# Reading a nanobody interface on holo-[acyl-carrier-protein] synthase, one mutation at a time

The most distinctive residue of this site is a tryptophan on a loop of the target, an exposed aromatic beside a helix that carries both acidic and basic side chains. The target is holo-[acyl-carrier-protein] synthase from Ignavibacteria, an enzyme that attaches the phosphopantetheine arm to acyl carrier protein. The binder is a nanobody. The structures here are models, and every verdict on binding comes from calculation, not from experiment.

Target sequence: MIVGTGVDIIEIDRIQKSIERYEDRFLNKIYTPTEIEYCSAKADKYRRFAARWAIKEAVYKALMKFDETIAWKDISVKNDSDGAPVLEELEKITRIKEMGISVHITLSHSNNYAVAMAIAEK

Starting nanobody: QVQLQESGGGLVQAGGSLRLSCAASGSTLSKMIVDWDRQAPGKQRELVATIESGGTTNYADSVKGRFTISRDNAKNTVYLQMNSLKPEDTAVYYCNAFDVRFGRGFEEYWGQGTQVTVSS

That tryptophan is Trp72. In the starting model, the binder's Phe102, in CDR3, packed against it and against Lys56, Glu57, Tyr60 and Ala71 of the target. A second patch lay along the target helix holding Arg21, Tyr22, Arg25, Phe26 and Lys29. There the binder's Asp35 (CDR1) and Asp37 (framework) formed salt bridges with Arg25, Glu108 (CDR3) paired with Arg21, and Phe98 and Phe106 (both CDR3) covered Tyr22. Each design below was compared with the reference, meaning the best design so far.

## Design 1: F106L and E108P

These two mutations, near the end of CDR3, were predicted to be harmless together, and the reference stayed the starting nanobody. Phe106 had packed on Tyr22 and Phe26; Leu106 packed on Arg14, Phe26 and Trp53 instead. Glu108 had a salt bridge with Arg21 and a hydrogen bond to Tyr22, while Pro108 kept only packing on Tyr22. Leucine is still nonpolar, so its new contacts may have offset the lost polar ones, though the pair cannot be separated.

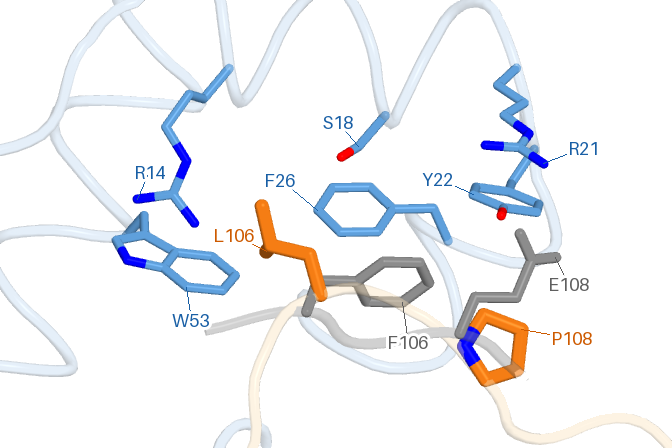
F106L and E108P on the binder, with the old side chains in gray, the new ones in orange and target residues including Arg14, Tyr22, Phe26 and Trp53 in blue. Dashes in these pictures mark polar contacts in a single prediction; the text counts only contacts that most of the models share.

## Design 2: F98D

With F98D, in the middle of CDR3, the modelled interface deteriorated, so the mutation was not kept. Phe98 had packed on Tyr22 and Lys29 of the target. Asp98 could not be placed reliably, even with the positive charge of Lys29 nearby. The likely reason is that a small charged side chain cannot replace the nonpolar surface of phenylalanine against Tyr22.

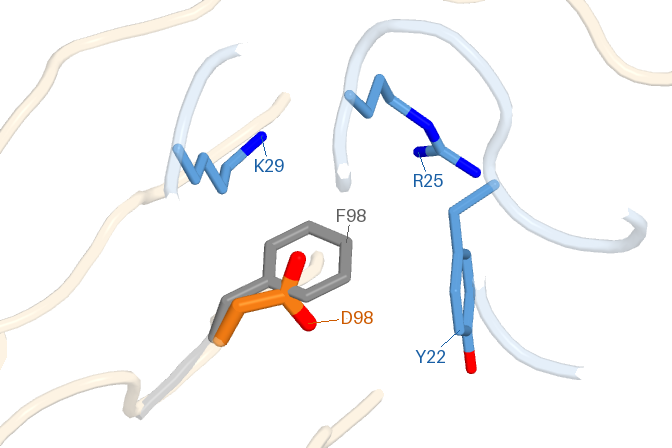
F98D laid onto the earlier design's pose, near target residues Tyr22, Arg25 and Lys29.

## Design 3: E108Y

E108Y, late in CDR3, left the modelled interface about level, and the reference did not change. Glu108 had bridged to Arg21 and hydrogen-bonded to Tyr22; Tyr108 retained only the packing on Tyr22. Elsewhere, the binder's Phe106 picked up Ile15. An aromatic ring stacked against Tyr22 probably made up for the missing charge.

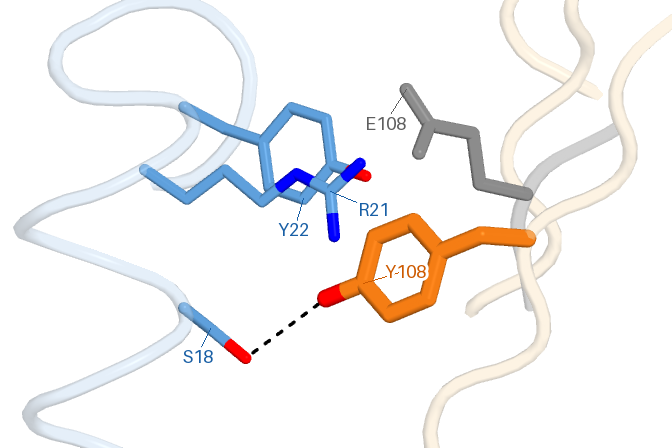
E108Y beside target residues Ser18, Arg21 and Tyr22.

## Design 4: V100W and G103I

Together, V100W and G103I, both in CDR3, improved the modelled interface by a large margin, and this design became the reference. Val100 had packed on Ile30. Trp100 reached Tyr22, Arg25, Phe26 and Lys29, and its backbone kept the hydrogen bond to Trp72. Gly103 had offered only a backbone hydrogen bond to Glu57; Ile103 kept it and added packing on Tyr60 and Lys61. The binder's Phe106 also gained Ile10 and Ile15. More nonpolar surface at both positions is a plausible cause, but this design does not say which mutation mattered more.

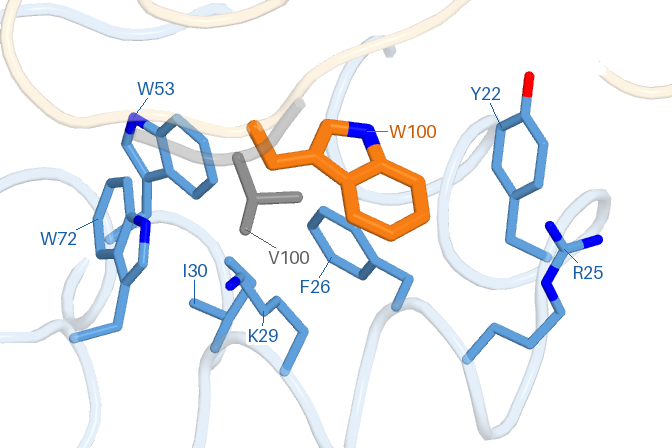
V100W near target residues Tyr22, Arg25, Phe26, Lys29, Ile30, Trp53 and Trp72.

## Design 5: R101L and I103T

R101L and I103T, neighbors in CDR3, were predicted to be harmful as a pair, and neither was carried forward. Arg101 had only grazed Glu57 and Trp72, and Leu101 grazed Trp72 alone. The clearer change was at 103, where threonine lost the packing on Tyr60 and Lys61 as well as the backbone hydrogen bond to Glu57. The binder's Asp35 gained a salt bridge with Arg21, while Glu108 lost its packing on Tyr22. Threonine's smaller, more polar side chain may have been the problem, although R101L was changed at the same time.

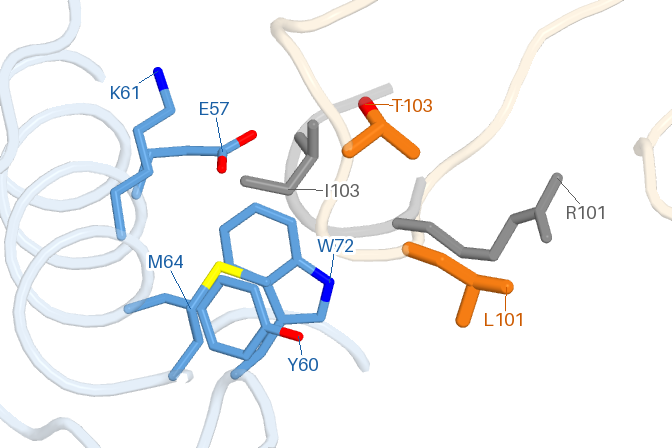
I103T and R101L near target residues Glu57, Tyr60, Lys61, Met64 and Trp72.

## Design 6: N96I and F102W

The modelled interface deteriorated with N96I and F102W, at opposite ends of the central CDR3 stretch, and the reference was retained. Asn96 had hydrogen-bonded to Tyr22; Ile96 had only slight contact with Arg21. Trp102 kept all of Phe102's packing, added Ile70, and formed a side-chain hydrogen bond to the backbone of Ile70. Packing by the binder's Glu108 on Tyr22 and Trp110 on Arg21 disappeared. Isoleucine cannot replace asparagine's side-chain hydrogen bond, which may account for the loss, but the two mutations were not tested apart.

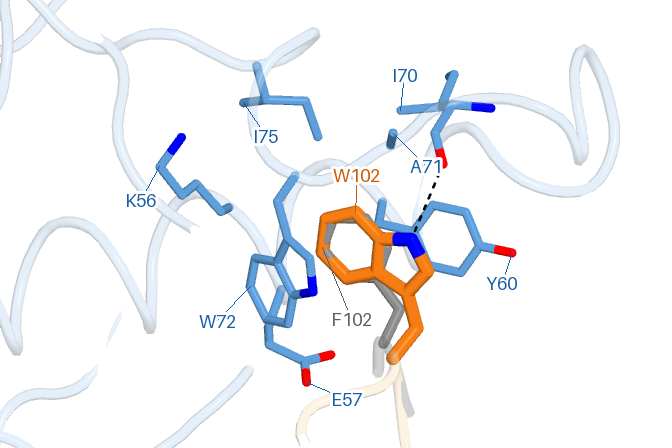
F102W near target residues Lys56, Glu57, Tyr60, Ile70, Ala71, Trp72 and Ile75.

## Design 7: T50Q and F98E

T50Q in CDR2 and F98E in CDR3 were predicted to be strongly harmful together, and both were dropped. Thr50 had made slight contact with Arg25, and Phe98 had packed on Tyr22. Neither Gln50 nor Glu98 settled into a dependable position. As with aspartate at 98, an acidic side chain probably could not supply the nonpolar contact that phenylalanine gave, though T50Q may have contributed.

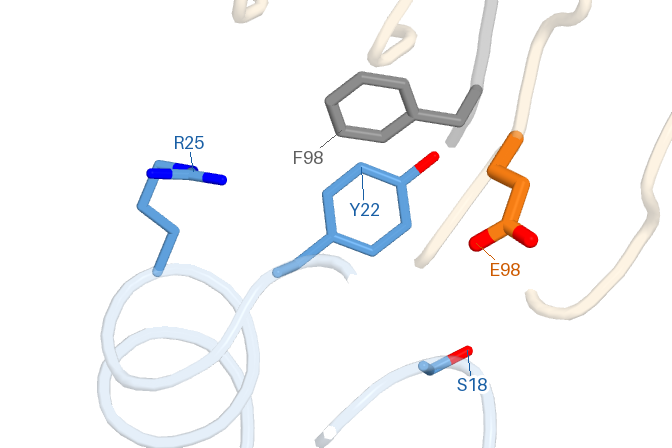
F98E near target residues Ser18, Tyr22 and Arg25.

## Design 8: R101V

R101V, in CDR3, was predicted to be helpful, and the design carrying it became the new reference. The contacts at 101 hardly changed: both arginine and valine only skimmed Glu57 and Trp72. Elsewhere, the binder's Asp99 gained a salt bridge with Lys29 and Trp100 gained packing on Trp53, while Phe106 lost Ile15. Those shifts may explain the gain; the direct contacts of residue 101 do not.

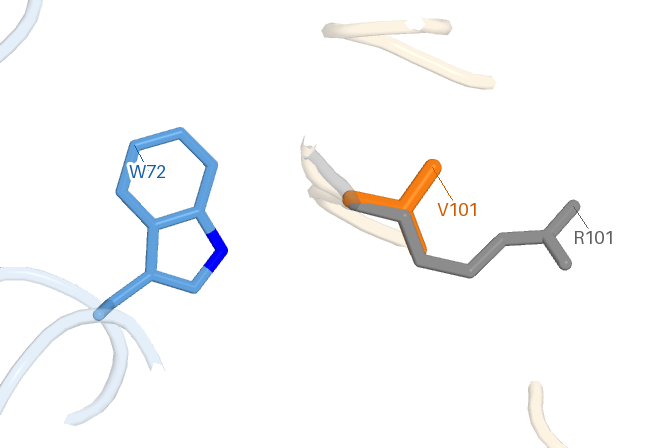
R101V beside target residue Trp72.

## Design 9: F98D and F102D

Placing aspartate at both CDR3 positions, F98D and F102D, made the modelled interface far worse, and the reference stood. Phe98 had packed on Tyr22, and Phe102 on Lys56, Glu57, Tyr60, Ala71 and Trp72. Neither aspartate could be positioned with any certainty. Two nonpolar rings were exchanged for two small charges, one of them close to the acidic Glu57, which is a likely reason, although the separate costs are unknown.

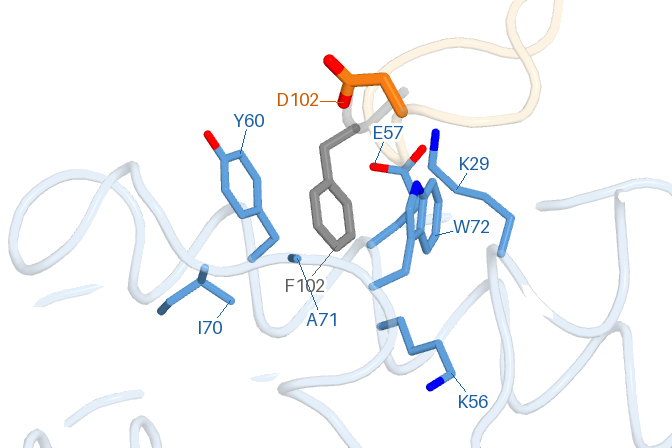
F102D laid onto the earlier design's pose, near target residues including Lys56, Glu57, Tyr60 and Trp72.

## Design 10: F102R

F102R, in CDR3, was predicted to be harmful and was set aside. Arg102 formed a salt bridge with Glu57 and a side-chain hydrogen bond to the backbone of Lys56, and it still packed on Tyr60 and Trp72. It lost the packing on Lys56, Glu57 and Ala71. The new polar contacts apparently did not repay the lost nonpolar surface.

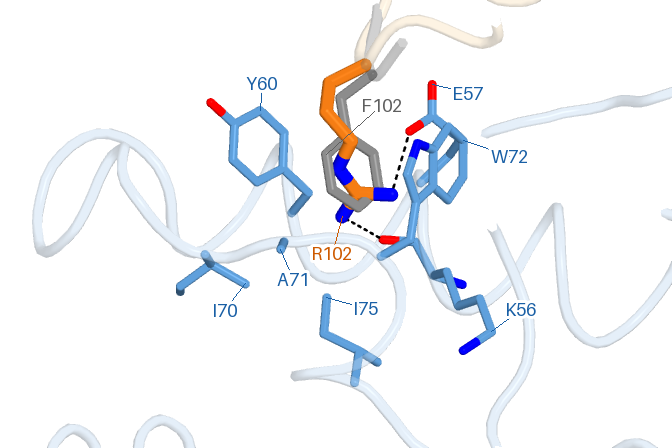
F102R near target residues including Lys56, Glu57, Tyr60, Ala71 and Trp72.

## Design 11: E52D and F106Y

E52D in CDR2 and F106Y in CDR3 were predicted to be harmless in combination, and the reference remained in place. Glu52 had skimmed Arg25, and Asp52 made no lasting contact. Phe106 had packed on Ile10, Arg14, Phe26 and Trp53; Tyr106 turned to Tyr22, with packing and a hydrogen bond. The binder's Ile33 gained Arg25 and Ile103 gained Met64, while Glu108 lost its hydrogen bond to Tyr22 and Trp110 its packing on Arg21. Tyrosine keeps the aromatic ring and adds a polar group, which may be why the exchange balanced.

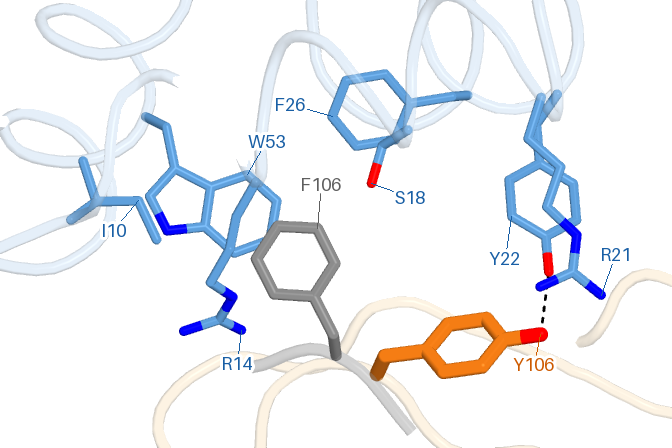
F106Y near target residues including Ile10, Arg14, Tyr22, Phe26 and Trp53.

## Design 12: F102M

F102M, in CDR3, made no real difference to the modelled interface, so the reference was unchanged. Met102 packed on Tyr60 and Trp72 but gave up Lys56, Glu57 and Ala71, and the binder's Phe106 lost Phe26. Methionine is long and nonpolar, which probably let it stand in for phenylalanine despite fewer contacts.

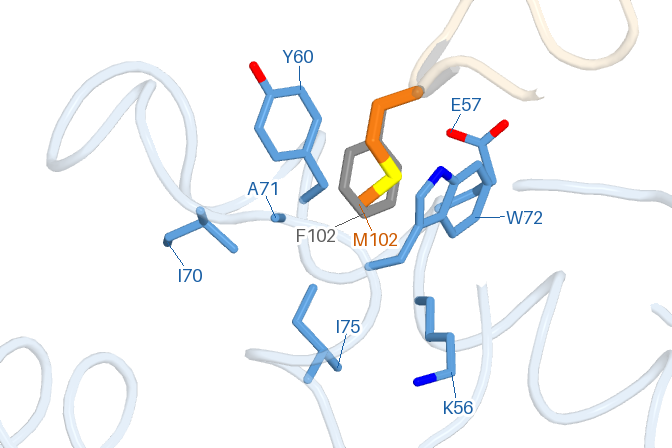
F102M near target residues including Lys56, Glu57, Tyr60, Ala71 and Trp72.

## Design 13: G105K

With G105K, in CDR3, the modelled interface deteriorated severely, and glycine was kept. Gly105 had lightly touched Trp53 and Glu57, while Lys105 held no lasting contact. The binder's Asp99 lost its salt bridge with Lys29 and Phe106 its packing on Phe26, despite gains by Asp35 with Arg21, Ile103 with Met64 and the backbone of Phe106 with Arg14. A long charged side chain may simply be too bulky where glycine sat.

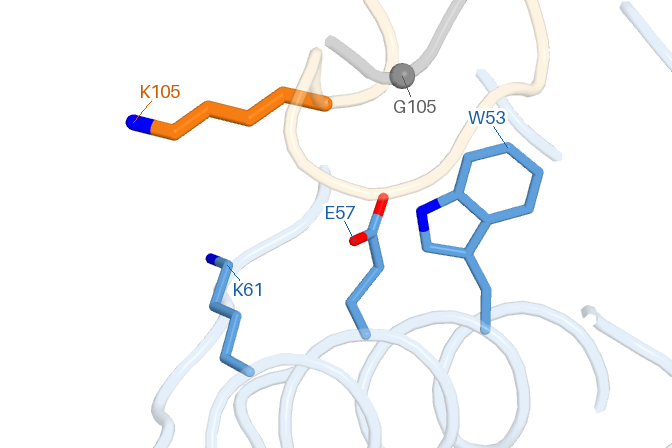
G105K near target residues Trp53, Glu57 and Lys61.

## Design 14: F102P

F102P, in CDR3, was predicted to be harmful, and Phe102 stayed. Pro102 packed on Tyr60 and Trp72 only, the same two residues that methionine had reached. The contact list therefore does not separate the two; proline's smaller side chain is one possible reason for the poorer result.

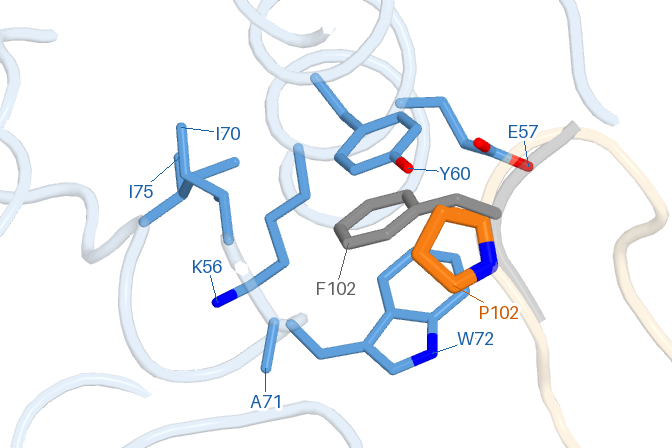
F102P near target residues including Lys56, Glu57, Tyr60, Ala71 and Trp72.

## Design 15: E108L

E108L, late in CDR3, was predicted to be strongly harmful and was rejected. Glu108 had hydrogen-bonded to Tyr22 and packed on it; Leu108 had no trustworthy placement. Leucine cannot form that side-chain hydrogen bond, but neither can proline, which had been tolerated alongside F106L in an earlier reference. The contacts do not fully explain so large a drop.

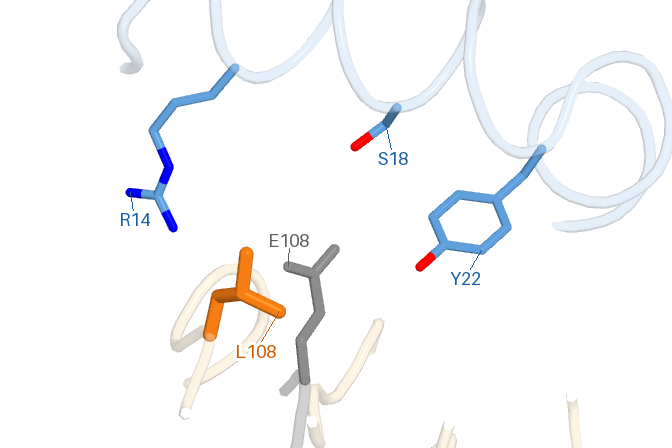
E108L near target residues Arg14, Ser18 and Tyr22.

## Design 16: W100V

W100V, in CDR3, improved the modelled interface and became the reference. Trp100 had packed on Tyr22, Arg25, Phe26, Lys29, Ile30 and Trp53, with a backbone hydrogen bond to Trp72. Val100 packed on Phe26, Lys29, Ile30, Trp53 and Trp72, without that hydrogen bond. The binder's Ile33 gained Arg25 and Lys29, and Asp35 gained a salt bridge with Arg21. The smaller valine may have let CDR1 sit closer to the helix.

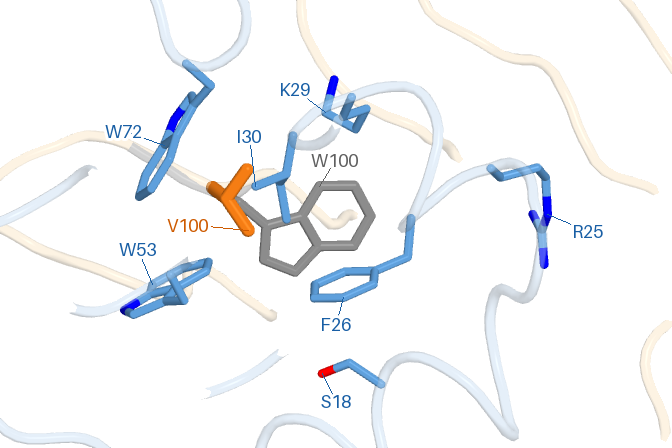
W100V near target residues including Phe26, Lys29, Ile30, Trp53 and Trp72.

## The overall best design

The last design was the overall best, with a predicted interface far better than the starting one. It differed from the start only by R101V and G103I, since position 100 had returned to valine.

Final nanobody: QVQLQESGGGLVQAGGSLRLSCAASGSTLSKMIVDWDRQAPGKQRELVATIESGGTTNYADSVKGRFTISRDNAKNTVYLQMNSLKPEDTAVYYCNAFDVVFIRGFEEYWGQGTQVTVSS

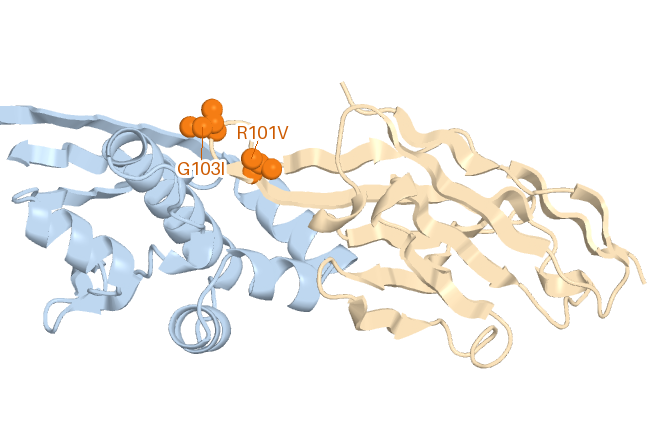
The whole final complex, with the target in pale blue, the binder in pale orange and the side chains that differ from the start as orange spheres.

## What this target wants from a binder

The predictions favor a nonpolar CDR3 flanked by acidic residues. At 102, facing Tyr60 and Trp72, phenylalanine served best and methionine matched it; arginine and proline were worse, and aspartate and tryptophan failed only in company with other mutations. At 98, against Tyr22, keep phenylalanine: aspartate alone was harmful, and both pairs with an acid there were far worse.

At 103, isoleucine's packing on Tyr60 and Lys61 is favored, though it was only ever changed alongside a neighbor. At 100, valine outdid tryptophan once Val101 and Ile103 were in place, so more contacts did not mean a better prediction. Valine is also favored at 101, for reasons its own contacts do not show. Position 106 accepted leucine and tyrosine in paired designs, so a sizeable, largely nonpolar side chain seems enough.

The basic residues Arg14, Arg21, Arg25 and Lys29 suit acids around the edge: in the final model, Asp35, Asp37, Asp99 and Glu108 all formed salt bridges there. Glutamate is the safer choice at 108, where tyrosine was tolerated early and leucine was later very costly. Asn96, hydrogen-bonded to Arg21 and Tyr22, is worth keeping, though its replacement was never tested alone. Above all, avoid acids at 98 and lysine at 105.